Mutating a nanobody against a DUF1330 domain-containing protein

The target is a DUF1330 domain-containing protein from Alphaproteobacteria, and the binder is a nanobody of 120 residues. Both are numbered sequentially along the chains shown.

Target sequence: MAAYMLVSAKIYNPNQFAEYGKKMEQLIKIYSGEYLAKGSISDILEGYFDKSRKILIAKYPTLEQIHDMWNSEEYKKIKKIRKDVADVDVIIIDGIDS
Starting nanobody sequence: EVQLAESGGGLVEPGGSLRLSCAASGRTDSIEVMGWGRQAPGKQRELVATIYSGGTINYVDSVKGRFTISRDNAKNTVYLQMNSLKPEDTAVYYCNARWLDDDAEYAESWGQGTQVTVSS

The predicted pose of the binder on its target:
């Protein structure tokens, strides 16, 4: 059952965050993740959202793969690159079978 | 680099079983994902079973309930137990490993393959 990882990041150091992003893209590929959306908020139609944040949505084959990636030693190394260069919120949700 | 060596293929009747083995050597501590792919005549190679370093396992629907992947971390070996084999399972089976290299770039290795033939 597919699962989705949603990332919201307020970036203070764009160059160092981009280094994190390059390595993260490769790790996501290893865990069979696929980017569905990446970039700035195009519009806020209702409610509060911080329009300065960058949003990423990645699809994975299962929710357990996201947890395995998140808890991997390789991710722990890559995560250090973004320490103190961005405020990052990450959630995961189950997909809906169609 | 990671080298993969498969064994265990052969000829079996429909309904029979085979156990494939894949020994990994080289830089085995860096492997994030191992699995098995297969390539039937005239078709593209497809992954059929994967096992992640954290223990998550995925199968394609056509083999669920019949194939079981497992890993012996002490021996750097992955196994594929194939039960209730069908003629449609006839293919060359390849071991697969994926990791990040020293530059944190995607790397992948495939073994030489082992033939599985299911025929009456």
């Amino acid at each position: 059952m597919a699962a989705y990882m949603l990332v919201s990041a307020k970036i203070y150091n764009p160059n160092q965050f981009a280094e994190y992003g390059k390595k993260m893209e490769q790790l996501i590929k290893i865990y069979s993740g696929e980017y569905l959306a990446k970039g700035s908020i195009s519009d806020i139609l209702e409610g509060y959202f911080d329009k300065s944040r960058k949003i990423l949505i990645a699809k994975y084959p299962t929710l357990e793969q996201i947890h395995d990636m998140w808890n991997s030693e390789e991710y722990k190394k890559i995560k250090k690159i973004r320490k103190d260069v961005a405020d990052v919120d990450v959630i995961i949700i189950d997909g809906i079978d169609s | 680099e990671v080298q993969l060596a498969e064994s265990g293929g052969g000829l079996v009747e429909p309904g029979g079983s085979l156990r494939l083995s894949c020994a990994a050597s080289g830089r085995t501590d860096s492997i994030e994902v191992m699995g098995w792919g297969r390539q039937a005549p005239g078709k593209q190679r497809e992954l059929v079973a994967t096992i992640y370093s954290g223990g998550t396992i995925n199968y394609v629907d056509s083999v669920k309930g019949r194939f079981t992947i497992s890993r012996d971390n002490a021996k750097n070996t992955v196994y594929l137990q194939m039960n209730s084999l069908k003629p449609e399972d006839t293919a060359v089976y390849y071991c697969n490993a994926r990791w990040l290299d020293d530059d944190a770039e995607y790397a992948e290795s495939w073994g030489q393959g082992t033939q599985v033939t299911v025929s009456s």

The nanobody's three variable loops, CDR1 to CDR3, sat on a helical part of the target. In CDR1, E32 and V33 packed on target I30, and E32 also hydrogen-bonded to target Y31 while lying near target E74, which carries the same negative charge. In CDR2, Y52, S53, T56 and N58 reached target Y31, S32, E64, Q65 and D68. In CDR3, R98, L100 and Y106 gathered around target Q26, L27, K29, I30 and S32. All structures here are modelled, and every verdict on binding is a computer's estimate from the modelled interface, with no measurement behind it. Each mutant was built on the working design, and its mutations were kept only if the prediction improved.

The first mutant was E32Y/L100I, one mutation in CDR1 and one in CDR3. It was far less likely to bind, by the model, and the working design stayed as it was. E32 had packed on target I30 and bonded to Y31; L100 had packed on target Q26, L27, I30 and E74. The model could not place the mutant reliably, so its contacts cannot be read. Isoleucine is about as large and nonpolar as leucine, so the old contacts do not explain the size of the drop.

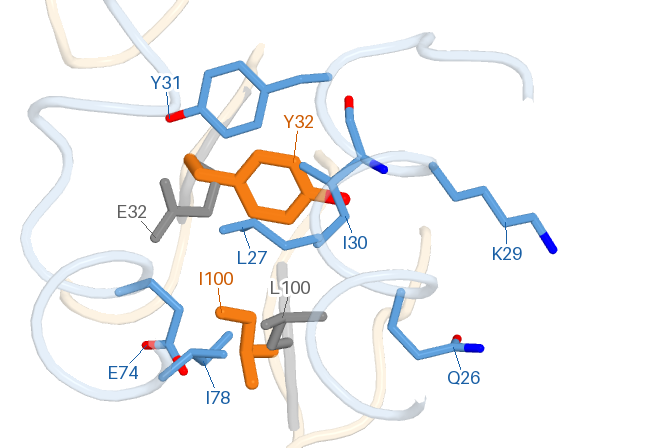
Close-up of E32Y/L100I laid onto the earlier pose, with old side chains gray, new ones orange and target residues such as I30, Y31 and E74 blue. Throughout, dashed lines are the polar contacts of just the one model drawn; the text follows the consensus of the predictions, so the two can differ.

The next mutant was G54M, in CDR2. It came out ahead in the prediction and became the working design. G54 had only just come near target D68. M54 packed on target D68, N71 and S72, and its backbone hydrogen-bonded to D68. Nearby, E32 gained contacts with target Y31 and S72, and Y52 with D68. Glycine has no side chain, so the likely benefit was the added surface of methionine.

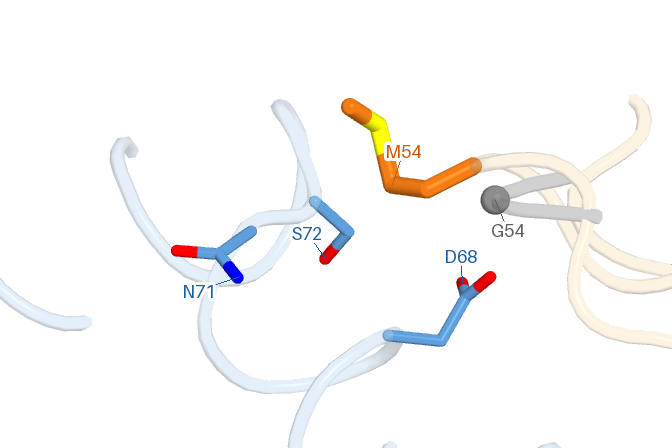
Close-up of G54M beside target D68, N71 and S72.

E32D/Y52V/G55R/L100I followed, spanning all three loops. It ranked far lower and was dropped. Y52 had packed on target Y31, Q65 and D68 and bonded to Q65, while the backbone of G55 bonded to D68. No trustworthy placement came back for the mutant. Valine lacks tyrosine's ring and hydroxyl, which may have cost contacts at position 52, but four mutations together leave the cause open.

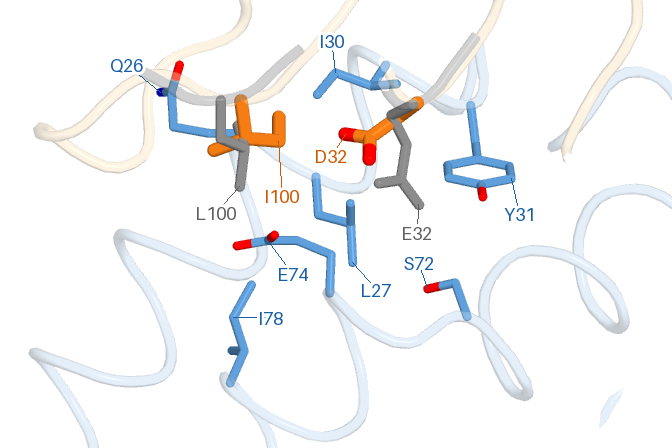
Close-up of E32D and L100I laid onto the earlier pose, near target L27, I30, Y31 and E74.

Then came S53R/R98L/L100W/Y106K, with S53 in CDR2 and the rest in CDR3. The mutant was predicted to destabilize the complex severely, and the working design was unchanged. R98 had hydrogen-bonded to the backbone of target I30 and to S32; Y106 had packed on target K29 and I30, its backbone bonding to Q26. The mutant's pose was too uncertain to interpret. Leucine cannot form the side-chain hydrogen bonds of R98, one plausible contributor among four.

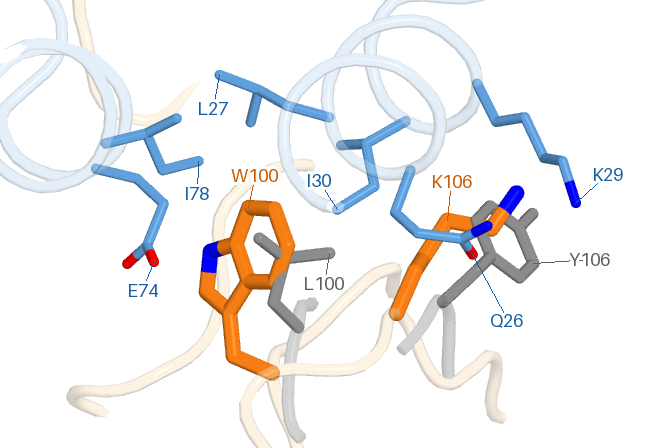
Close-up of L100W and Y106K laid onto the earlier pose, near target Q26, K29, I30 and E74.

V33L/N58F paired a CDR1 mutation with one in CDR2. Computed binding went down, and neither was kept. L33 nearly lost the packing V33 had on target I30, and F58 lost N58's hydrogen bond to target Q65. E32 and S53 also gave up contacts with target Y31, and E32 its bond to S72. Phenylalanine's side chain cannot hydrogen-bond, which probably hurt at position 58, though the two mutations were not separated.

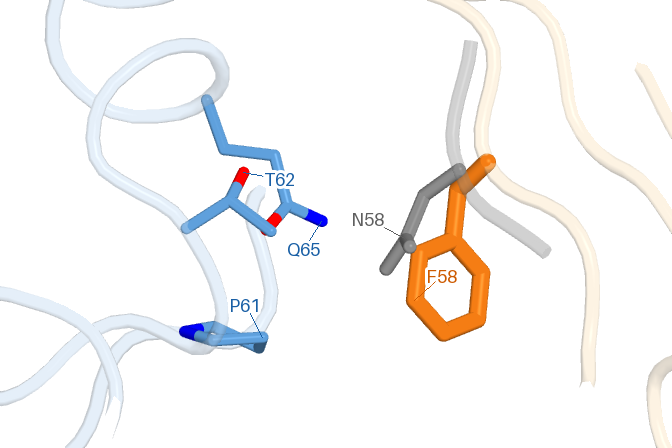
Close-up of N58F near target P61, T62 and Q65.

E32Q/Y52F/M54E/E105K again touched all three loops. It came out behind in the prediction and was not adopted. Q32 bonded to target E74 but lost E32's contacts with L27, I30, Y31 and S72. F52 kept packing only on target Y31, and E54 lost every contact M54 had made with D68, N71 and S72. K105, like E105, stayed at the edge of Q26. A negative E54 would be expected to repel the negative D68, though the other mutations may have contributed.

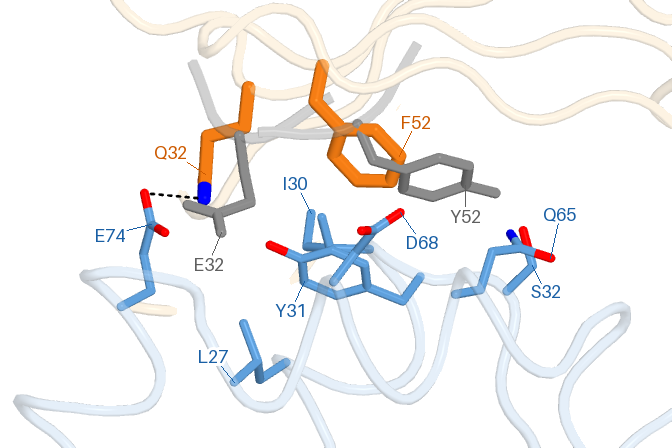
Close-up of E32Q and Y52F near target I30, Y31, Q65 and E74.

S53A/T56I changed two CDR2 residues. The mutant was much less likely to bind, by the model, so M54 remained the only change carried forward. S53 had bonded to target Y31 and D68, and T56 had bonded to D68 while packing on E64 and D68. The model settled on no dependable pose. Neither alanine nor isoleucine has a side chain that can hydrogen-bond, so losing those bonds is a reasonable suspicion.

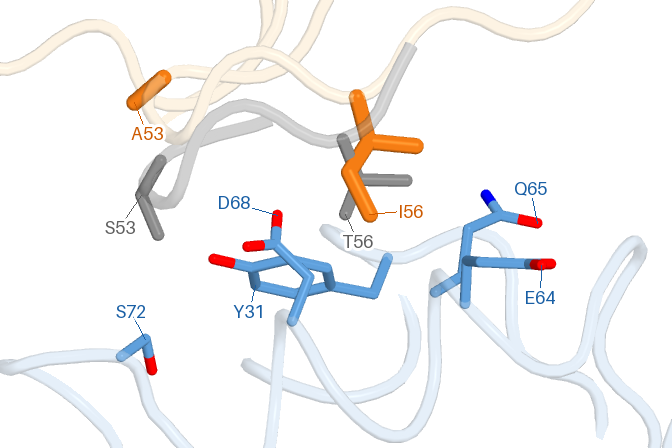
Close-up of S53A and T56I near target Y31, E64 and D68.

S53T/Y106R joined a CDR2 mutation to a CDR3 one. Computed binding went down sharply, and the mutant was set aside. S53 had bonded to target Y31 and D68; Y106 had packed on target K29 and I30. Again the modelled placement was unreliable. Arginine would bring a positive charge close to the positive K29, a likely penalty, but S53T could also have mattered.

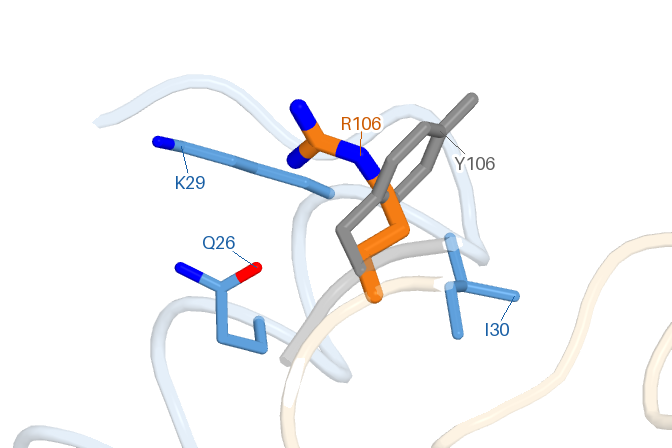
Close-up of Y106R near target Q26, K29 and I30.

E32Q/M54R/D101N/A104G covered CDR1, CDR2 and two CDR3 positions. It ranked level with the working design and was not carried forward. R54 kept the backbone bond to target D68 and packed on D68 and N71, losing only S72. Q32 packed on target I30 and E74 but lost its bonds to Y31 and S72, G104 lost A104's packing on K23, and position 101 touched nothing steadily before or after. A positive R54 suits the negative D68, which may have helped offset the losses.

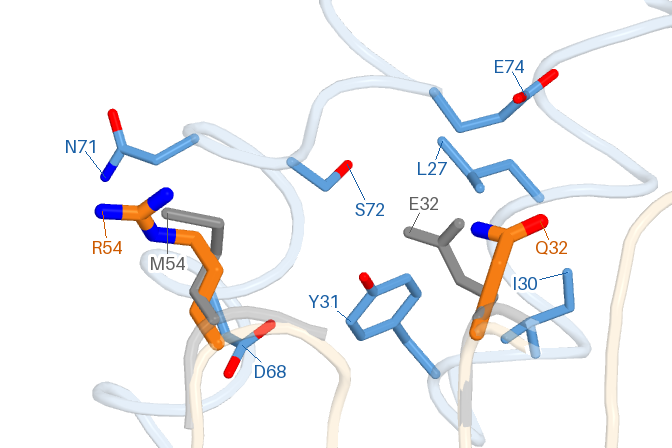
Close-up of E32Q and M54R near target I30, D68, N71 and E74.

Y52F/W99F swapped one aromatic residue for another in CDR2 and in CDR3. The mutant was predicted to stabilize the complex, and both mutations joined the working design. F52 lost Y52's hydrogen bond to target Q65 but still packed on Y31, Q65 and D68; position 99 remained at the fringe of I30. E32 gained packing on target E74 while losing contacts with Y31 and S72, and A104 lost its packing on K23. Keeping the aromatic ring at 52 probably preserved the packing, but the contacts do not show where the gain arose.

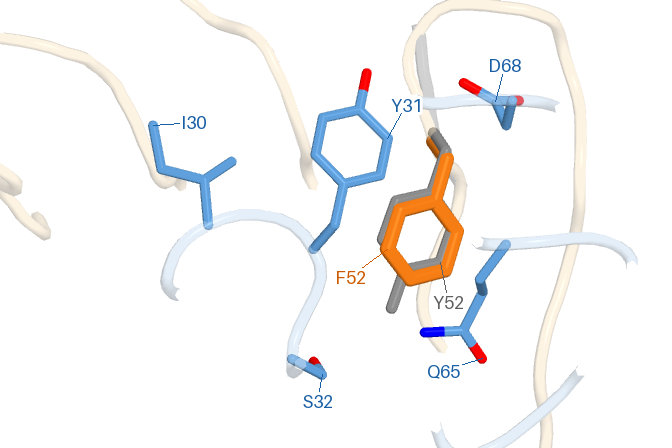
Close-up of Y52F near target Y31, Q65 and D68.

F99I was a single mutation in CDR3. It ranked far lower, and F99 stayed. F99 had only skirted target I30, so lost contacts do not account for the drop, and the mutant had no reliable pose. Isoleucine has no aromatic ring; perhaps the ring supports the loop rather than gripping the target.

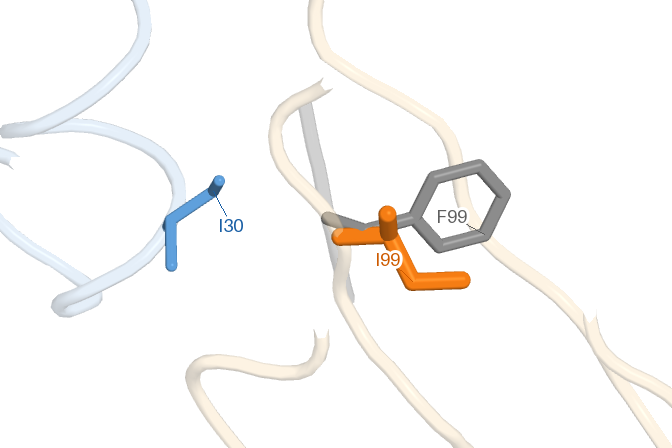
Close-up of F99I near target I30.

G55T was a single mutation in CDR2. It was predicted to destabilize the complex badly, and G55 was retained. The backbone hydrogen bond from G55 to target D68 disappeared, and T55 touched nothing steadily. F52 lost its packing on D68, E32 its packing on E74 and S53 its bond to Y31, while V33 gained packing on Y31. Threonine is bulkier than glycine, and the added size probably disturbed the loop.

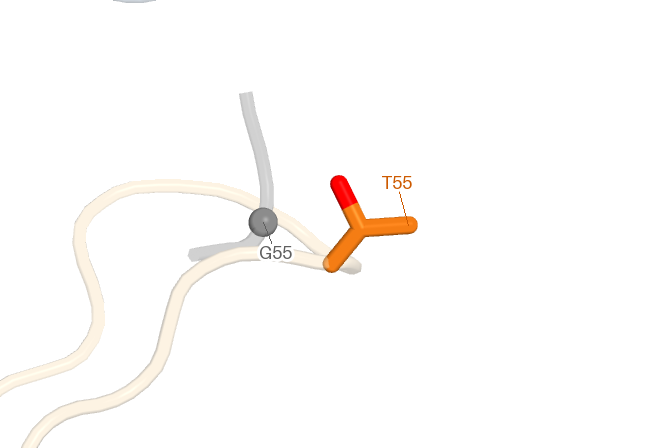
Close-up of G55T, with the old binder laid onto the new pose and no target residue near enough to be drawn.

D102S was a single mutation in CDR3. Computed binding was essentially unchanged, and the mutation was not kept. Neither D102 nor S102 had a steady contact with the target, which fits the flat result.

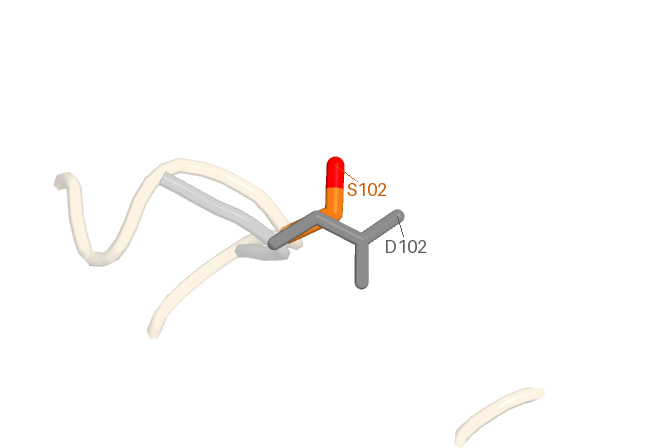
Close-up of D102S, with no target residue near enough to be drawn.

N58E/Y106H paired CDR2 with CDR3. The mutant was less likely to bind, by the model, and the working design held. E58 exchanged N58's bond to target Q65 for one to T62, and packed on both, though close to the like-charged E64. H106 lost all of Y106's contacts with target Q26, K29 and I30. Smaller gains appeared at E32, L100 and D101, while E32 lost its packing on E74. The loss around position 106 probably outweighed the gains.

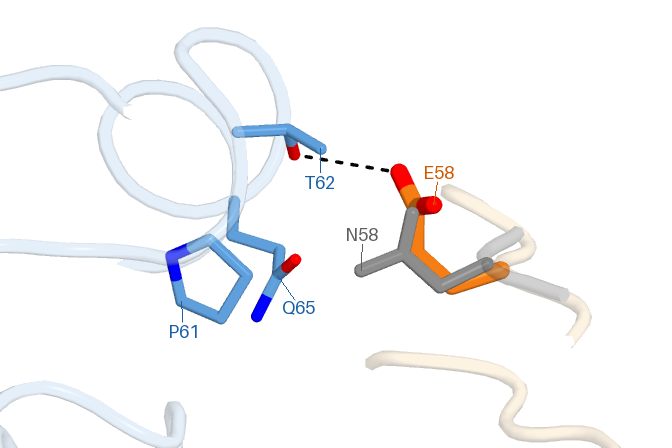
Close-up of N58E near target P61, T62 and Q65.

M54L/F99W changed CDR2 and CDR3. It was predicted to bind about as well as the working design, which was left alone. L54 kept the backbone bond to target D68 and the packing on D68 and N71, but not S72; W99, like F99, only neared I30. E32 and A104 gained packing on target Y31 and K23, while S53 and N58 lost hydrogen bonds. Leucine is nonpolar like methionine, which may be why it was tolerated.

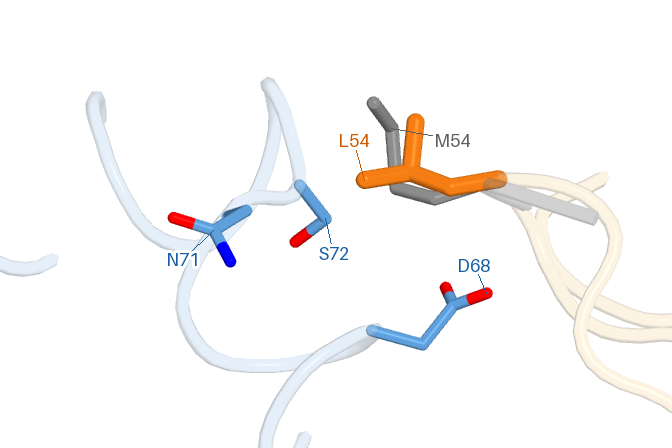
Close-up of M54L near target D68, N71 and S72.

G55S/R98L/A104V/E105S combined one CDR2 mutation with three in CDR3. The mutant came out far behind in the prediction and was dropped. G55's backbone had bonded to target D68, and R98 had bonded to I30's backbone and to S32; A104 and E105 had made only marginal contact. The new pose was not dependable. Leucine at 98 gives up arginine's hydrogen bonding, a probable cost, but it cannot be separated from the rest.

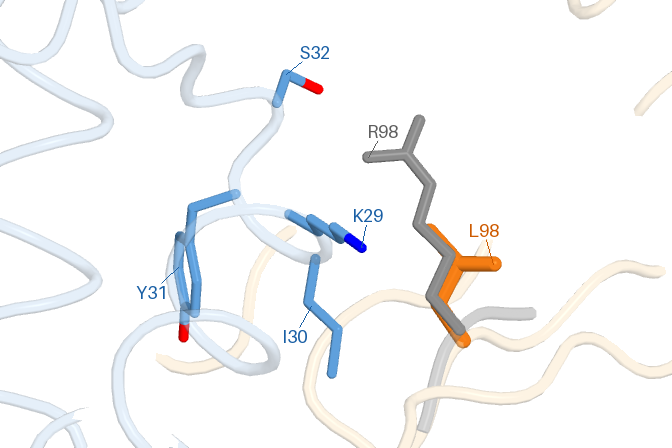
Close-up of R98L near target K29, I30, Y31 and S32.

S53A/R98N paired CDR2 with CDR3. It was far less likely to bind, by the model, and changed nothing in the working design. S53 had bonded to target Y31 and D68, and R98 to I30 and S32. The mutant could not be placed with confidence. Asparagine is polar but shorter than arginine and uncharged, so it may not have replaced R98's contacts; S53A may share the blame.

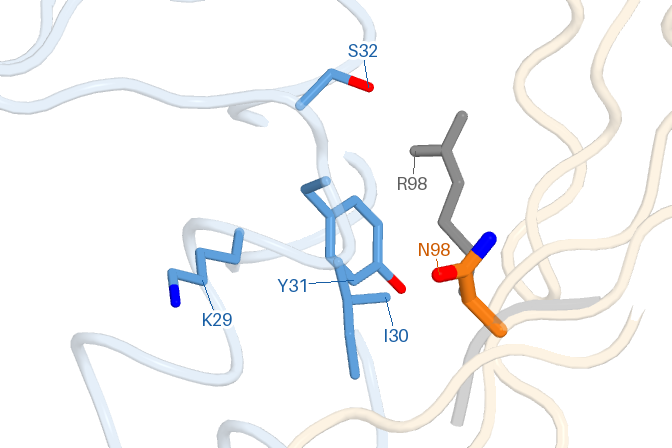
Close-up of R98N laid onto the earlier pose, near target I30, Y31 and S32.

E32Q/N58E/A104G/Y106H touched all three loops. The mutant ranked higher, and all four mutations entered the working design. H106 kept Y106's packing on target K29 and I30 and its backbone bond to Q26, and added a side-chain bond to Q26. Q32 packed on target L27, I30 and E74, E58 bonded to T62, and E105 gained packing on Q26, while S53 lost its side-chain bonds to Y31 and D68. Glutamine removes the like charge beside E74, a plausible help. N58E/Y106H had ranked lower without E32Q and A104G, so the setting mattered, but which of those two made the difference is unresolved.

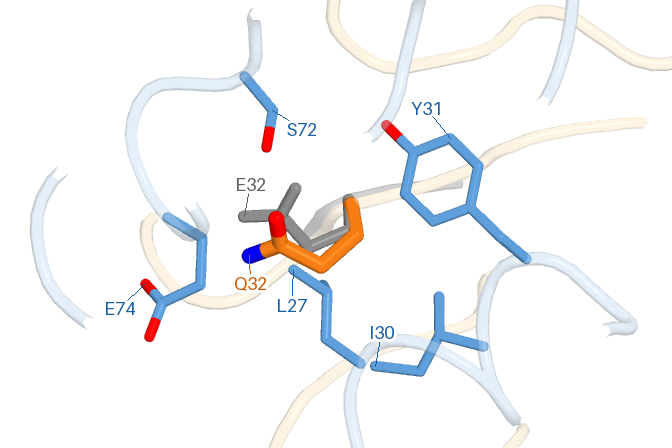
Close-up of E32Q near target L27, I30, Y31 and E74.

M54D was a single mutation in CDR2. Computed binding went down steeply, and M54 stayed. M54 had packed on target D68, N71 and S72, with a backbone bond to D68; the mutant had no trustworthy pose. Aspartate would place a negative charge by the negative D68, and repulsion is the likely reason.

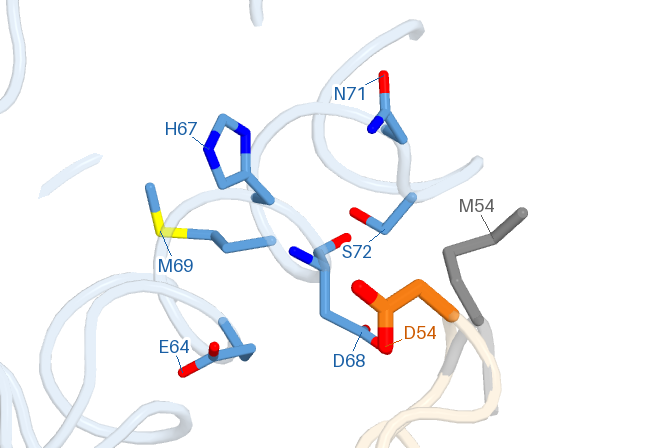
Close-up of M54D laid onto the earlier pose, near target D68, N71 and S72.

The best design overall carried E32Q, Y52F, G54M, N58E, W99F, A104G and Y106H, and was predicted to bind far better than the starting nanobody.

Final nanobody sequence: EVQLAESGGGLVEPGGSLRLSCAASGRTDSIQVMGWGRQAPGKQRELVATIFSMGTIEYVDSVKGRFTISRDNAKNTVYLQMNSLKPEDTAVYYCNARFLDDDGEHAESWGQGTQVTVSS

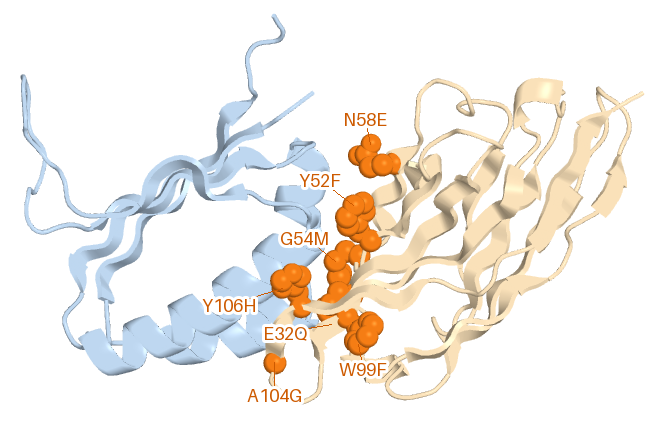
The whole final complex, with the target pale blue, the nanobody pale orange and the side chains that differ from the start shown as orange spheres.

For this target, the predictions favor a CDR2 that closes on D68. Position 54 wants a side chain with reach: methionine improved on glycine, leucine and arginine held level in combinations, and acids are best avoided, most clearly aspartate. Position 55 should stay glycine, since threonine alone was costly. Position 52 suits an aromatic ring that packs on target Y31, Q65 and D68. S53 and T56 are safest unchanged, though they were tested only alongside other mutations.

Around target I30, the predictions favor keeping R98 for its hydrogen bonds and L100 for its packing, again with the doubt of combined mutations. V33 also looks worth keeping there. Position 106 seems to want an aromatic side chain that can also hydrogen-bond to target Q26; histidine served in one setting and not in another, and positive charge near K29 is a risk. Position 99 should stay aromatic despite its slight contact. At 32, an uncharged glutamine beside E74 looks promising but unproven alone, as does glutamate at 58, which reaches T62 despite the nearby E64. D102, away from the target, had little predicted effect.